Side-chain substitutions in a minibinder against 6-phosphogluconate phosphatase

The target is 6-phosphogluconate phosphatase from Betaproteobacteria.

Target sequence: MPDTATTPPRFTHLISDCDGVLIDSEAVALQALLELLGPRLPNLPEGVTLQGLIEPRLGQRLVPLMQDIYKELGLPQLPADEIMAIGNAVDAACDAQLRAVPGVAQALAAIPLPKAVASNSVSARVLSALERTGMAPLFDKRVFTPDLVGHAKPHPGVYLAAAAAFGVPPSQCLVLEDSVTGVTAAVAAGMTVLGFIGGGHIAAGQEARLKAAGAHVVFNDMASLPALVAAVMDTATV

Starting binder sequence: SSLIEKYARILERMMESDDEDAEEALERFMERAEELEENFDGDEDELERALVKVMVDVFYEWYLRRRARSR

Co-folded model of the target and the binder:
Amino acid sequence: MPDTATTPPRFTHLISDCDGVLIDSEAVALQALLELLGPRLPNLPEGVTLQGLIEPRLGQRLVPLMQDIYKELGLPQLPADEIMAIGNAVDAACDAQLRAVPGVAQALAAIPLPKAVASNSVSARVLSALERTGMAPLFDKRVFTPDLVGHAKPHPGVYLAAAAAFGVPPSQCLVLEDSVTGVTAAVAAGMTVLGFIGGGHIAAGQEARLKAAGAHVVFNDMASLPALVAAVMDTATV
Amino acid sequence: SSLIEKYARILERMMESDDEDAEEALERFMERAEELEENFDGDEDELERALVKVMVDVFYEWYLRRRARSR
Repeated sequence: MPDTATTPPRFTHLISDCDGVLIDSEAVALQALLELLGPRLPNLPEGVTLQGLIEPRLGQRLVPLMQDIYKELGLPQLPADEIMAIGNAVDAACDAQLRAVPGVAQALAAIPLPKAVASNSVSARVLSALERTGMAPLFDKRVFTPDLVGHAKPHPGVYLAAAAAFGVPPSQCLVLEDSVTGVTAAVAAGMTVLGFIGGGHIAAGQEARLKAAGAHVVFNDMASLPALVAAVMDTATV
Repeated sequence: SSLIEKYARILERMMESDDEDAEEALERFMERAEELEENFDGDEDELERALVKVMVDVFYEWYLRRRARSR
């Protein structure tokens, strides 16, 4: 049989998380949350830290993230105006310290796949961040967020909407994620996840947590991402 | 309508299956999509976004049923 017959590449599209993958904001958000919630939670149970409650939830929307923490602790929810004010202050801190993850723009430009963003942030914030960091052309406004889709991670909705917009099955999508919440969403969508742990804040044990959530591989340097994508595409044909 | 047919084909492709469960999922999509379109009070772009949401919901329901059976 001639070897000229080609199998279509298994992975044809890339979908990236924004915060922690494109935008180096999660360390800022964590610090802001510690400063704002810490005084409100002075008596945590033995063996529990506020950082340990926040870190696994990074990637969720800020109000639900805080509500989940209070629910887990068995505490009354904060008043609606107070919890919203905290969320706004965290967002403002992240906007003030806006910067791209080192090397991500160059890495993505070297990957010849159509690209979209799936994020728990509102669409206007994601689009503004992409413009301010010069990454907007990589994604051609293909941004999928809870305000557009109606579901936040860990629900797979933002990832499924991206696949639908591309017109491809989720099995053809590679995902870049840095959070358990986001990996959970992408795996629930039926996608293959490359877990990034090289962001501005690295919690101990993050590689193990991303793998346990279903990340296919983990990497810590955007400079190695193009080679990693190529390697994953070569082995996925089996 | 042509939008409903478009998203039915996308859903079918997303499931990568033609078994009974996939056929039921396509039927659920068609039923919900037709009901949505019949009662819809918005423009075509708004209808398309709403249809995407229906398609996503049906796909995820189908996926969860498959995962439950594989346990």

All structures and outcomes described here are computed predictions rather than measurements.

Trial 1. When V52I is introduced into the starting design, predicted binding to the target is left essentially unchanged. On the binder's third helix, V52 only grazes target A161, whereas the larger isoleucine rests against it. The closer fit brings no clear benefit, and the starting design remains the running best.

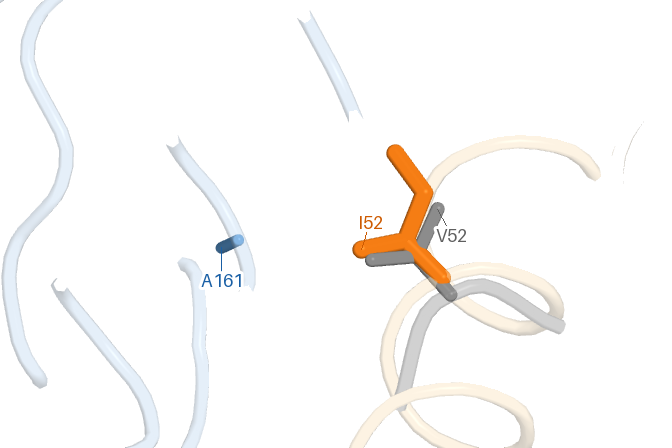
V52I is shown beside target A161, with the old side chain in gray, the new one in orange and the target in blue. Only one of the repeated predictions is pictured each time, with dashes for its possible hydrogen bonds; only those that persist from model to model count as bonds in the text.

Trial 2. As far as predicted binding goes, I10V is neutral. Both isoleucine and valine reach target A164 from the binder's first helix, which suggests that a smaller β-branched side chain suffices here. The running best keeps I10.

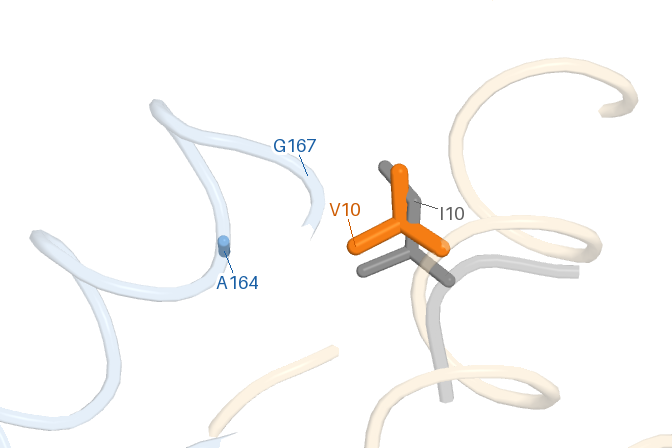
I10V is shown with target A164 and G167.

Trial 3. For the I10M variant, the result is a loss of predicted binding relative to the running best. I10 lies against target A164, but the methionine variant cannot be placed reliably on the target. A long, flexible chain may serve this site less well than a compact, branched one.

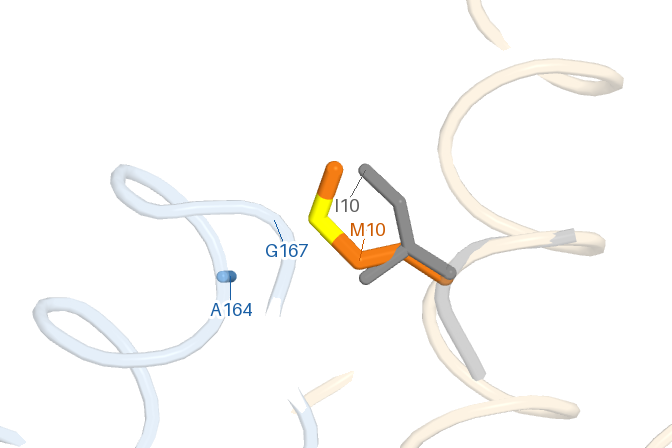
I10M is shown with target A164 and G167.

Trial 4. The M14R+Y63R variant's modelled grip on the target is far looser than before. In the running best, M14 on the first helix nestles among target L160, A164, P169 and P170, while Y63 on the third meets target A188. The variant has no dependable binding geometry. Placing charges against these nonpolar residues is plausibly costly, although neither substitution can be blamed individually.

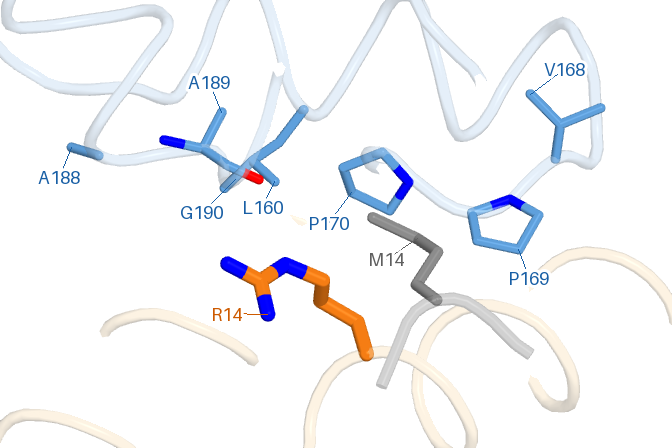
M14R is shown with target residues including L160, P169 and P170.

Trial 5. When V52I+F59Y is introduced into the running best, predicted binding improves. I52 again fits more closely against target A161. Further along the third helix, F59 contacts target L160 and P170, while Y59 keeps only L160 in this model. Since V52I alone is neutral, the gain probably comes from the tyrosine or from the pairing, though the contacts do not show what the hydroxyl adds. Both substitutions are carried forward.

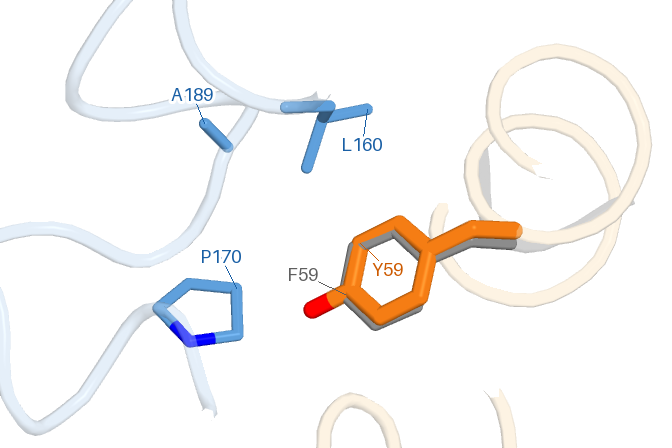
F59Y is shown with target L160, P170 and A189.

Trial 6. In terms of predicted binding, E16G is strongly detrimental. E16, in the loop after the binder's first helix, leans on target P169 and forms a hydrogen bond with target S171. Glycine has no side chain for either role and may also loosen the loop, and the variant's placement is uncertain. E16 is retained.

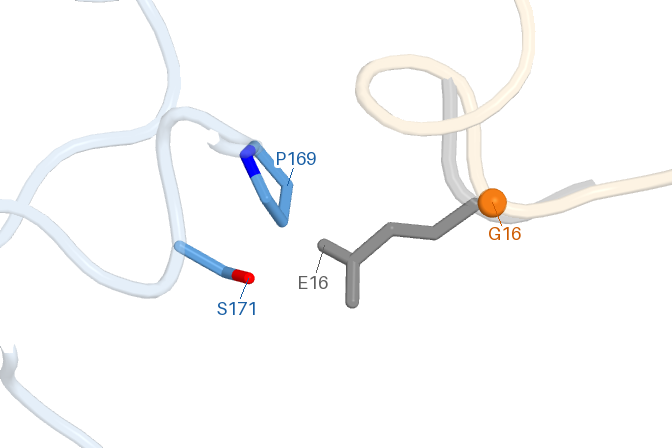
E16G is shown with target P169 and S171, with the variant laid onto the earlier design's pose.

Trial 7. The Y63Q variant shows a large gain in predicted binding over the running best. Y63 lies against target A188 and hydrogen-bonds to the backbone of target V187, whereas Q63 only brushes target A188, A189 and G190. Meanwhile, binder R67 gains a hydrogen bond to the backbone of target A188. Removing the bulky ring may let this end of the binder settle more favorably. Y63Q joins the running best.

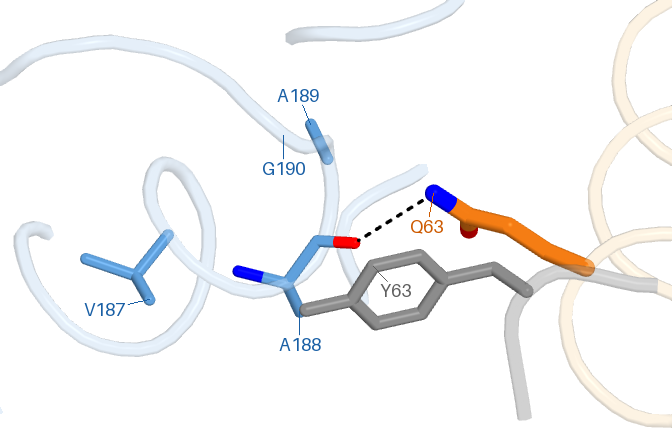
Y63Q is shown with target V187, A188, A189 and G190.

Trial 8. The Y59W variant's predicted hold on the target is much looser than before. In the running best, Y59 now contacts target L160 and P170. Tryptophan keeps these and reaches target A189 as well, but binder M14 loses contact with target P169. The larger ring may disturb the neighboring packing, and Y59 stays.

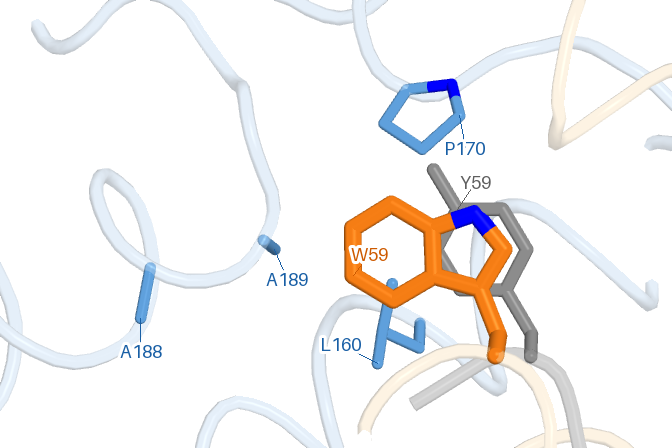
Y59W is shown with target L160, P170, A188 and A189.

Trial 9. When I10Y+I52Q is introduced, predicted binding is greatly weakened. In the running best, I10 sits against target A164 and G167, and I52 against target A161 and A165. No reliable arrangement emerges for the variant. These small target residues may accommodate a bulky ring or a polar amide poorly, but this trial cannot separate the effects. Neither substitution is kept.

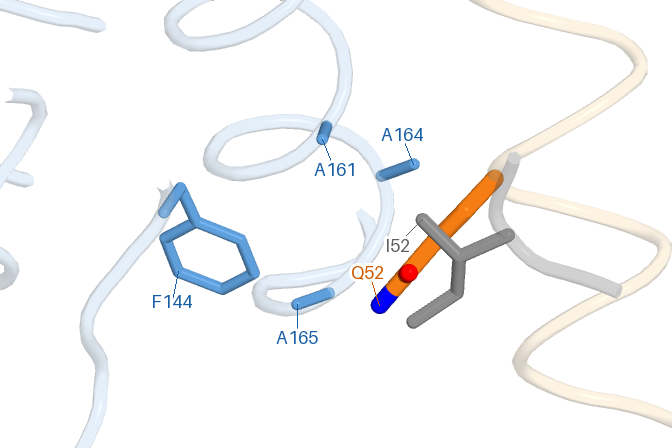
I52Q is shown with target F144, A161, A164 and A165.

Trial 10. As far as computed binding goes, L26V+K53V is neutral. Position 26, on the binder's second helix, makes no persistent target contact as leucine or valine. Position 53, on the third, meets target V149 as either lysine or valine, which suggests that this contact needs only hydrocarbon and not the charge. The running best is unchanged.

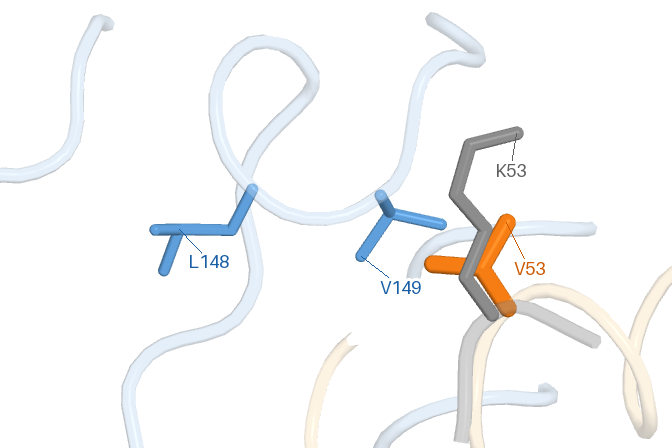
K53V is shown with target L148 and V149.

Trial 11. For the E16Y variant, the result is a large loss of predicted binding. Tyrosine preserves the loop's contact with target P169 but not the hydrogen bond to target S171, and binder M14 also parts from P169. The ring appears unable to replace the carboxylate as a partner for serine, and it may crowd the methionine.

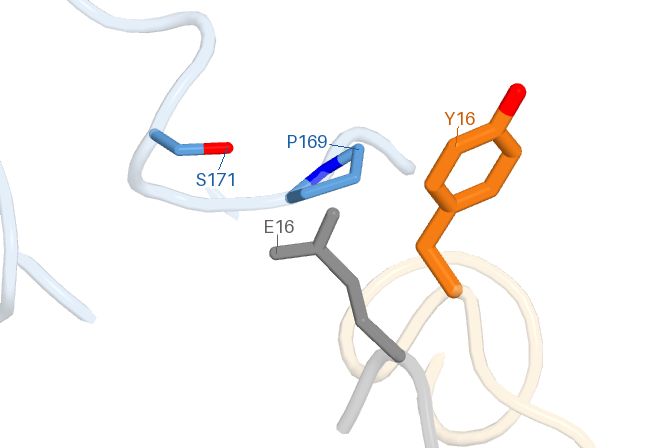
E16Y is shown with target P169 and S171.

Trial 12. The M14I variant's modelled grip is far looser than that of the running best. M14 spans target A164, P169 and P170, whereas the isoleucine variant cannot be positioned with confidence. Isoleucine is also nonpolar but is shorter and branched, so methionine's reach and flexibility are probably what matter.

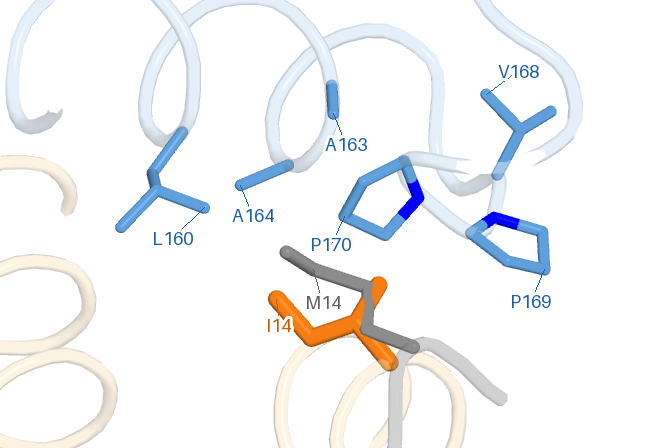
M14I is shown with target residues including A164, P169 and P170.

Trial 13. When E16L is introduced into the running best, predicted binding is weakened. Leucine still lies against target P169 but cannot hydrogen-bond to target S171, and a new bond from binder Q63 to the backbone of target A189 does not make up the difference. The loss is milder than with glycine or tyrosine, yet all three point to the value of glutamate's bond with the serine.

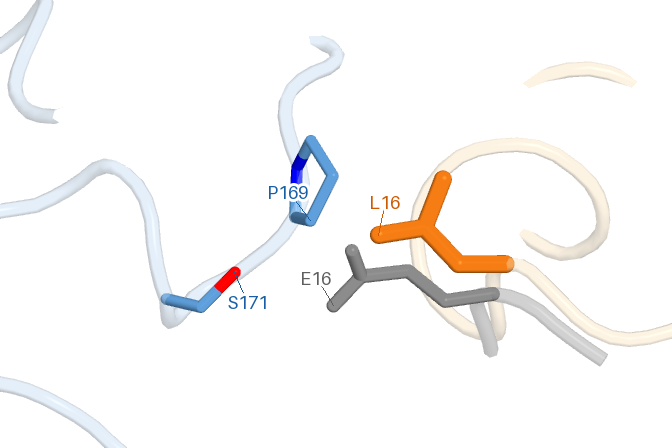
E16L is shown with target P169 and S171.

Trial 14. For predicted binding, Y60F is strongly detrimental. Y60, on the third helix, contacts target H155, P156 and L160, and phenylalanine retains H155 and P156 but not L160. No hydrogen bond to the target is seen for the tyrosine hydroxyl, so the contacts do not readily explain a loss this large. Y60 is kept.

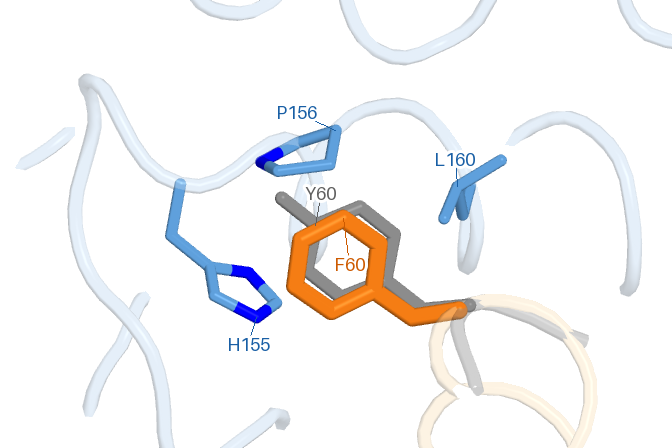
Y60F is shown with target H155, P156 and L160.

Trial 15. The I52Q variant shows a large loss of predicted binding relative to the running best. I52 fits against target A161 and A165, while glutamine only skims these and A164. The loss comes even though binder Q63 gains a hydrogen bond to the backbone of target A189 and binder R67 gains contact with target A188. A polar amide seems ill suited to this alanine surface, and it could by itself account for the outcome of trial 9.

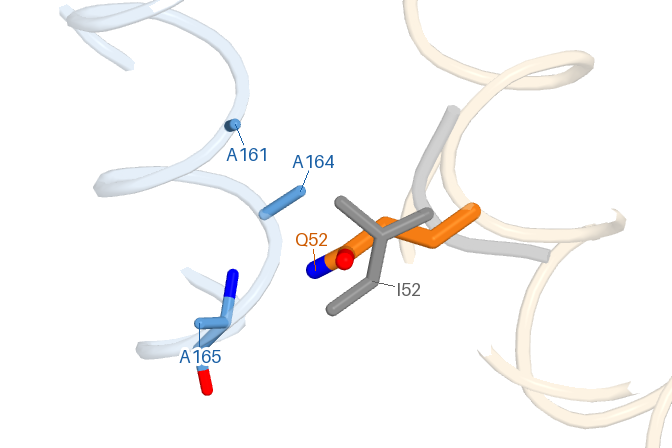
I52Q is shown with target A161, A164 and A165.

Trial 16. The M14L variant's predicted hold on the target is much looser than before. M14 lies across target A164, P169 and P170, but with leucine the model yields no trustworthy placement. As with isoleucine, a usually conservative exchange is poorly tolerated, supporting the inference that the site suits a long, unbranched, nonpolar chain.

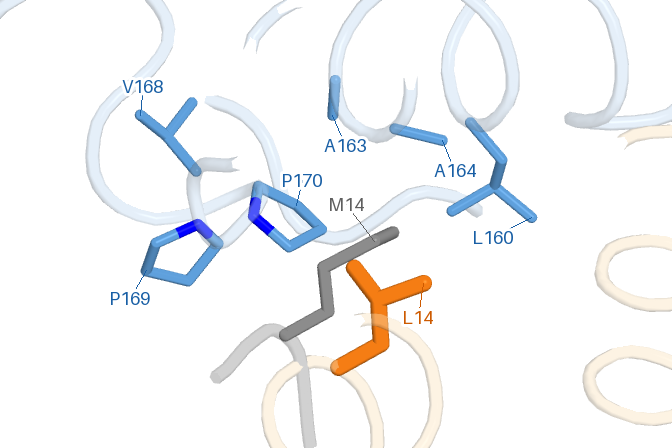
M14L is shown with target residues including A164, P169 and P170.

Trial 17. When M55I is introduced into the running best, predicted binding improves. Either side chain contacts target A164 from the third helix, but with I55 present, binder I52 reaches A164 too. The more compact residue may allow a closer fit over the target's alanines. M55I is carried forward.

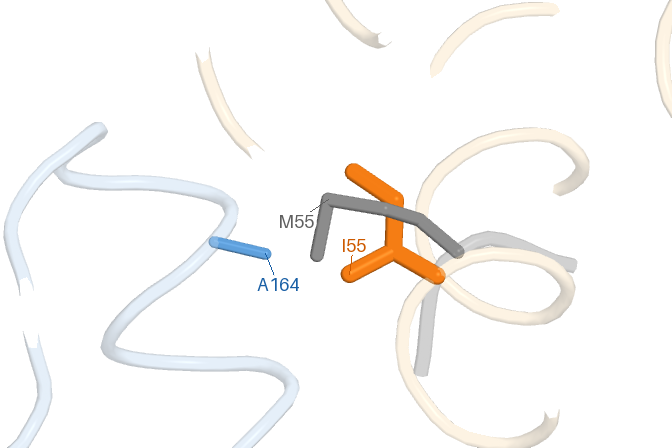
M55I is shown with target A164.

Trial 18. As far as predicted binding goes, I10L is detrimental. Leucine keeps isoleucine's contacts with target A164 and G167, but binder I55 loses touch with A164. Since valine is tolerated at position 10 while methionine and leucine fare worse, β-branching appears to suit the local packing. I10 is retained.

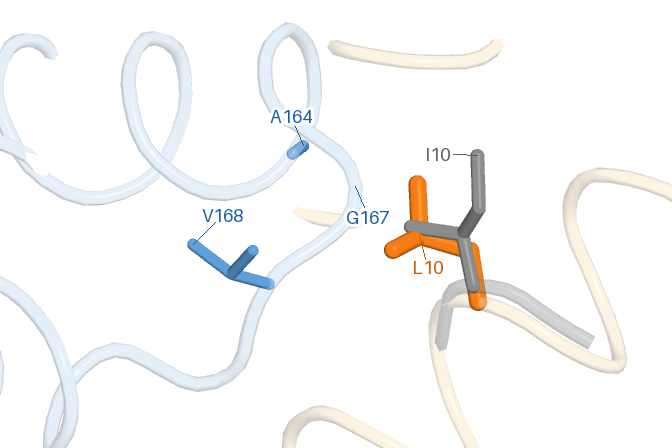
I10L is shown with target A164, G167 and V168.

The best design overall is that of trial 17, which carries V52I+M55I+F59Y+Y63Q. It is predicted to bind far better than the starting design, and its interface is modelled with confidence.

Final binder sequence: SSLIEKYARILERMMESDDEDAEEALERFMERAEELEENFDGDEDELERALIKVIVDVYYEWQLRRRARSR

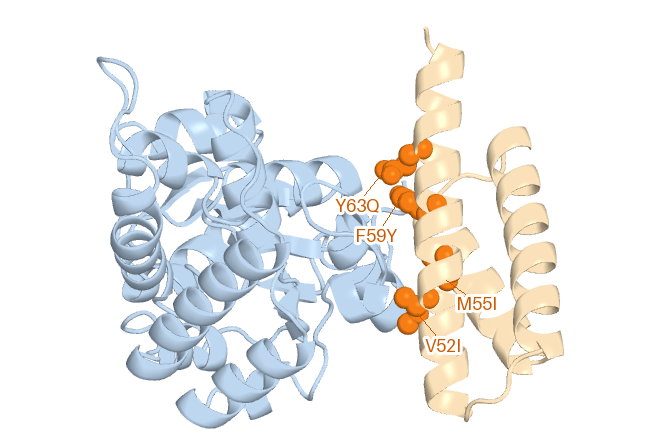
The final complex is shown with the target in pale blue, the binder in pale orange and the side chains that differ from the start as orange spheres.

The predictions favor a binder that covers the target's helical surface from L160 to A165 with closely fitted nonpolar side chains. Around target A164, this means isoleucine at binder positions 52 and 55 and a β-branched residue at position 10. Position 14 favors methionine, which in the final model reaches target A163, A164, P169 and P170. Tyrosine is preferred at binder position 59, against target L160 and P170, and at position 60, against target H155 and P156. Binder V56 also lies in this interface, against target V149, G157, L160 and A161, but is never varied.

Around this nonpolar center, the predictions favor glutamate at binder position 16, hydrogen-bonded to target S171, and glutamine over tyrosine at position 63, where the final model bonds it to the backbone of target A188. Binder R13 bonds to the backbone of target G167 and binder D57 to target H151, though their importance is untested. Binder positions 26 and 53 tolerate valine together. The changes to avoid, by these predictions, are leucine or methionine at binder position 10, branching at 14, loss of the carboxylate at 16, a polar amide at 52, tryptophan at 59 and removal of the hydroxyl at 60.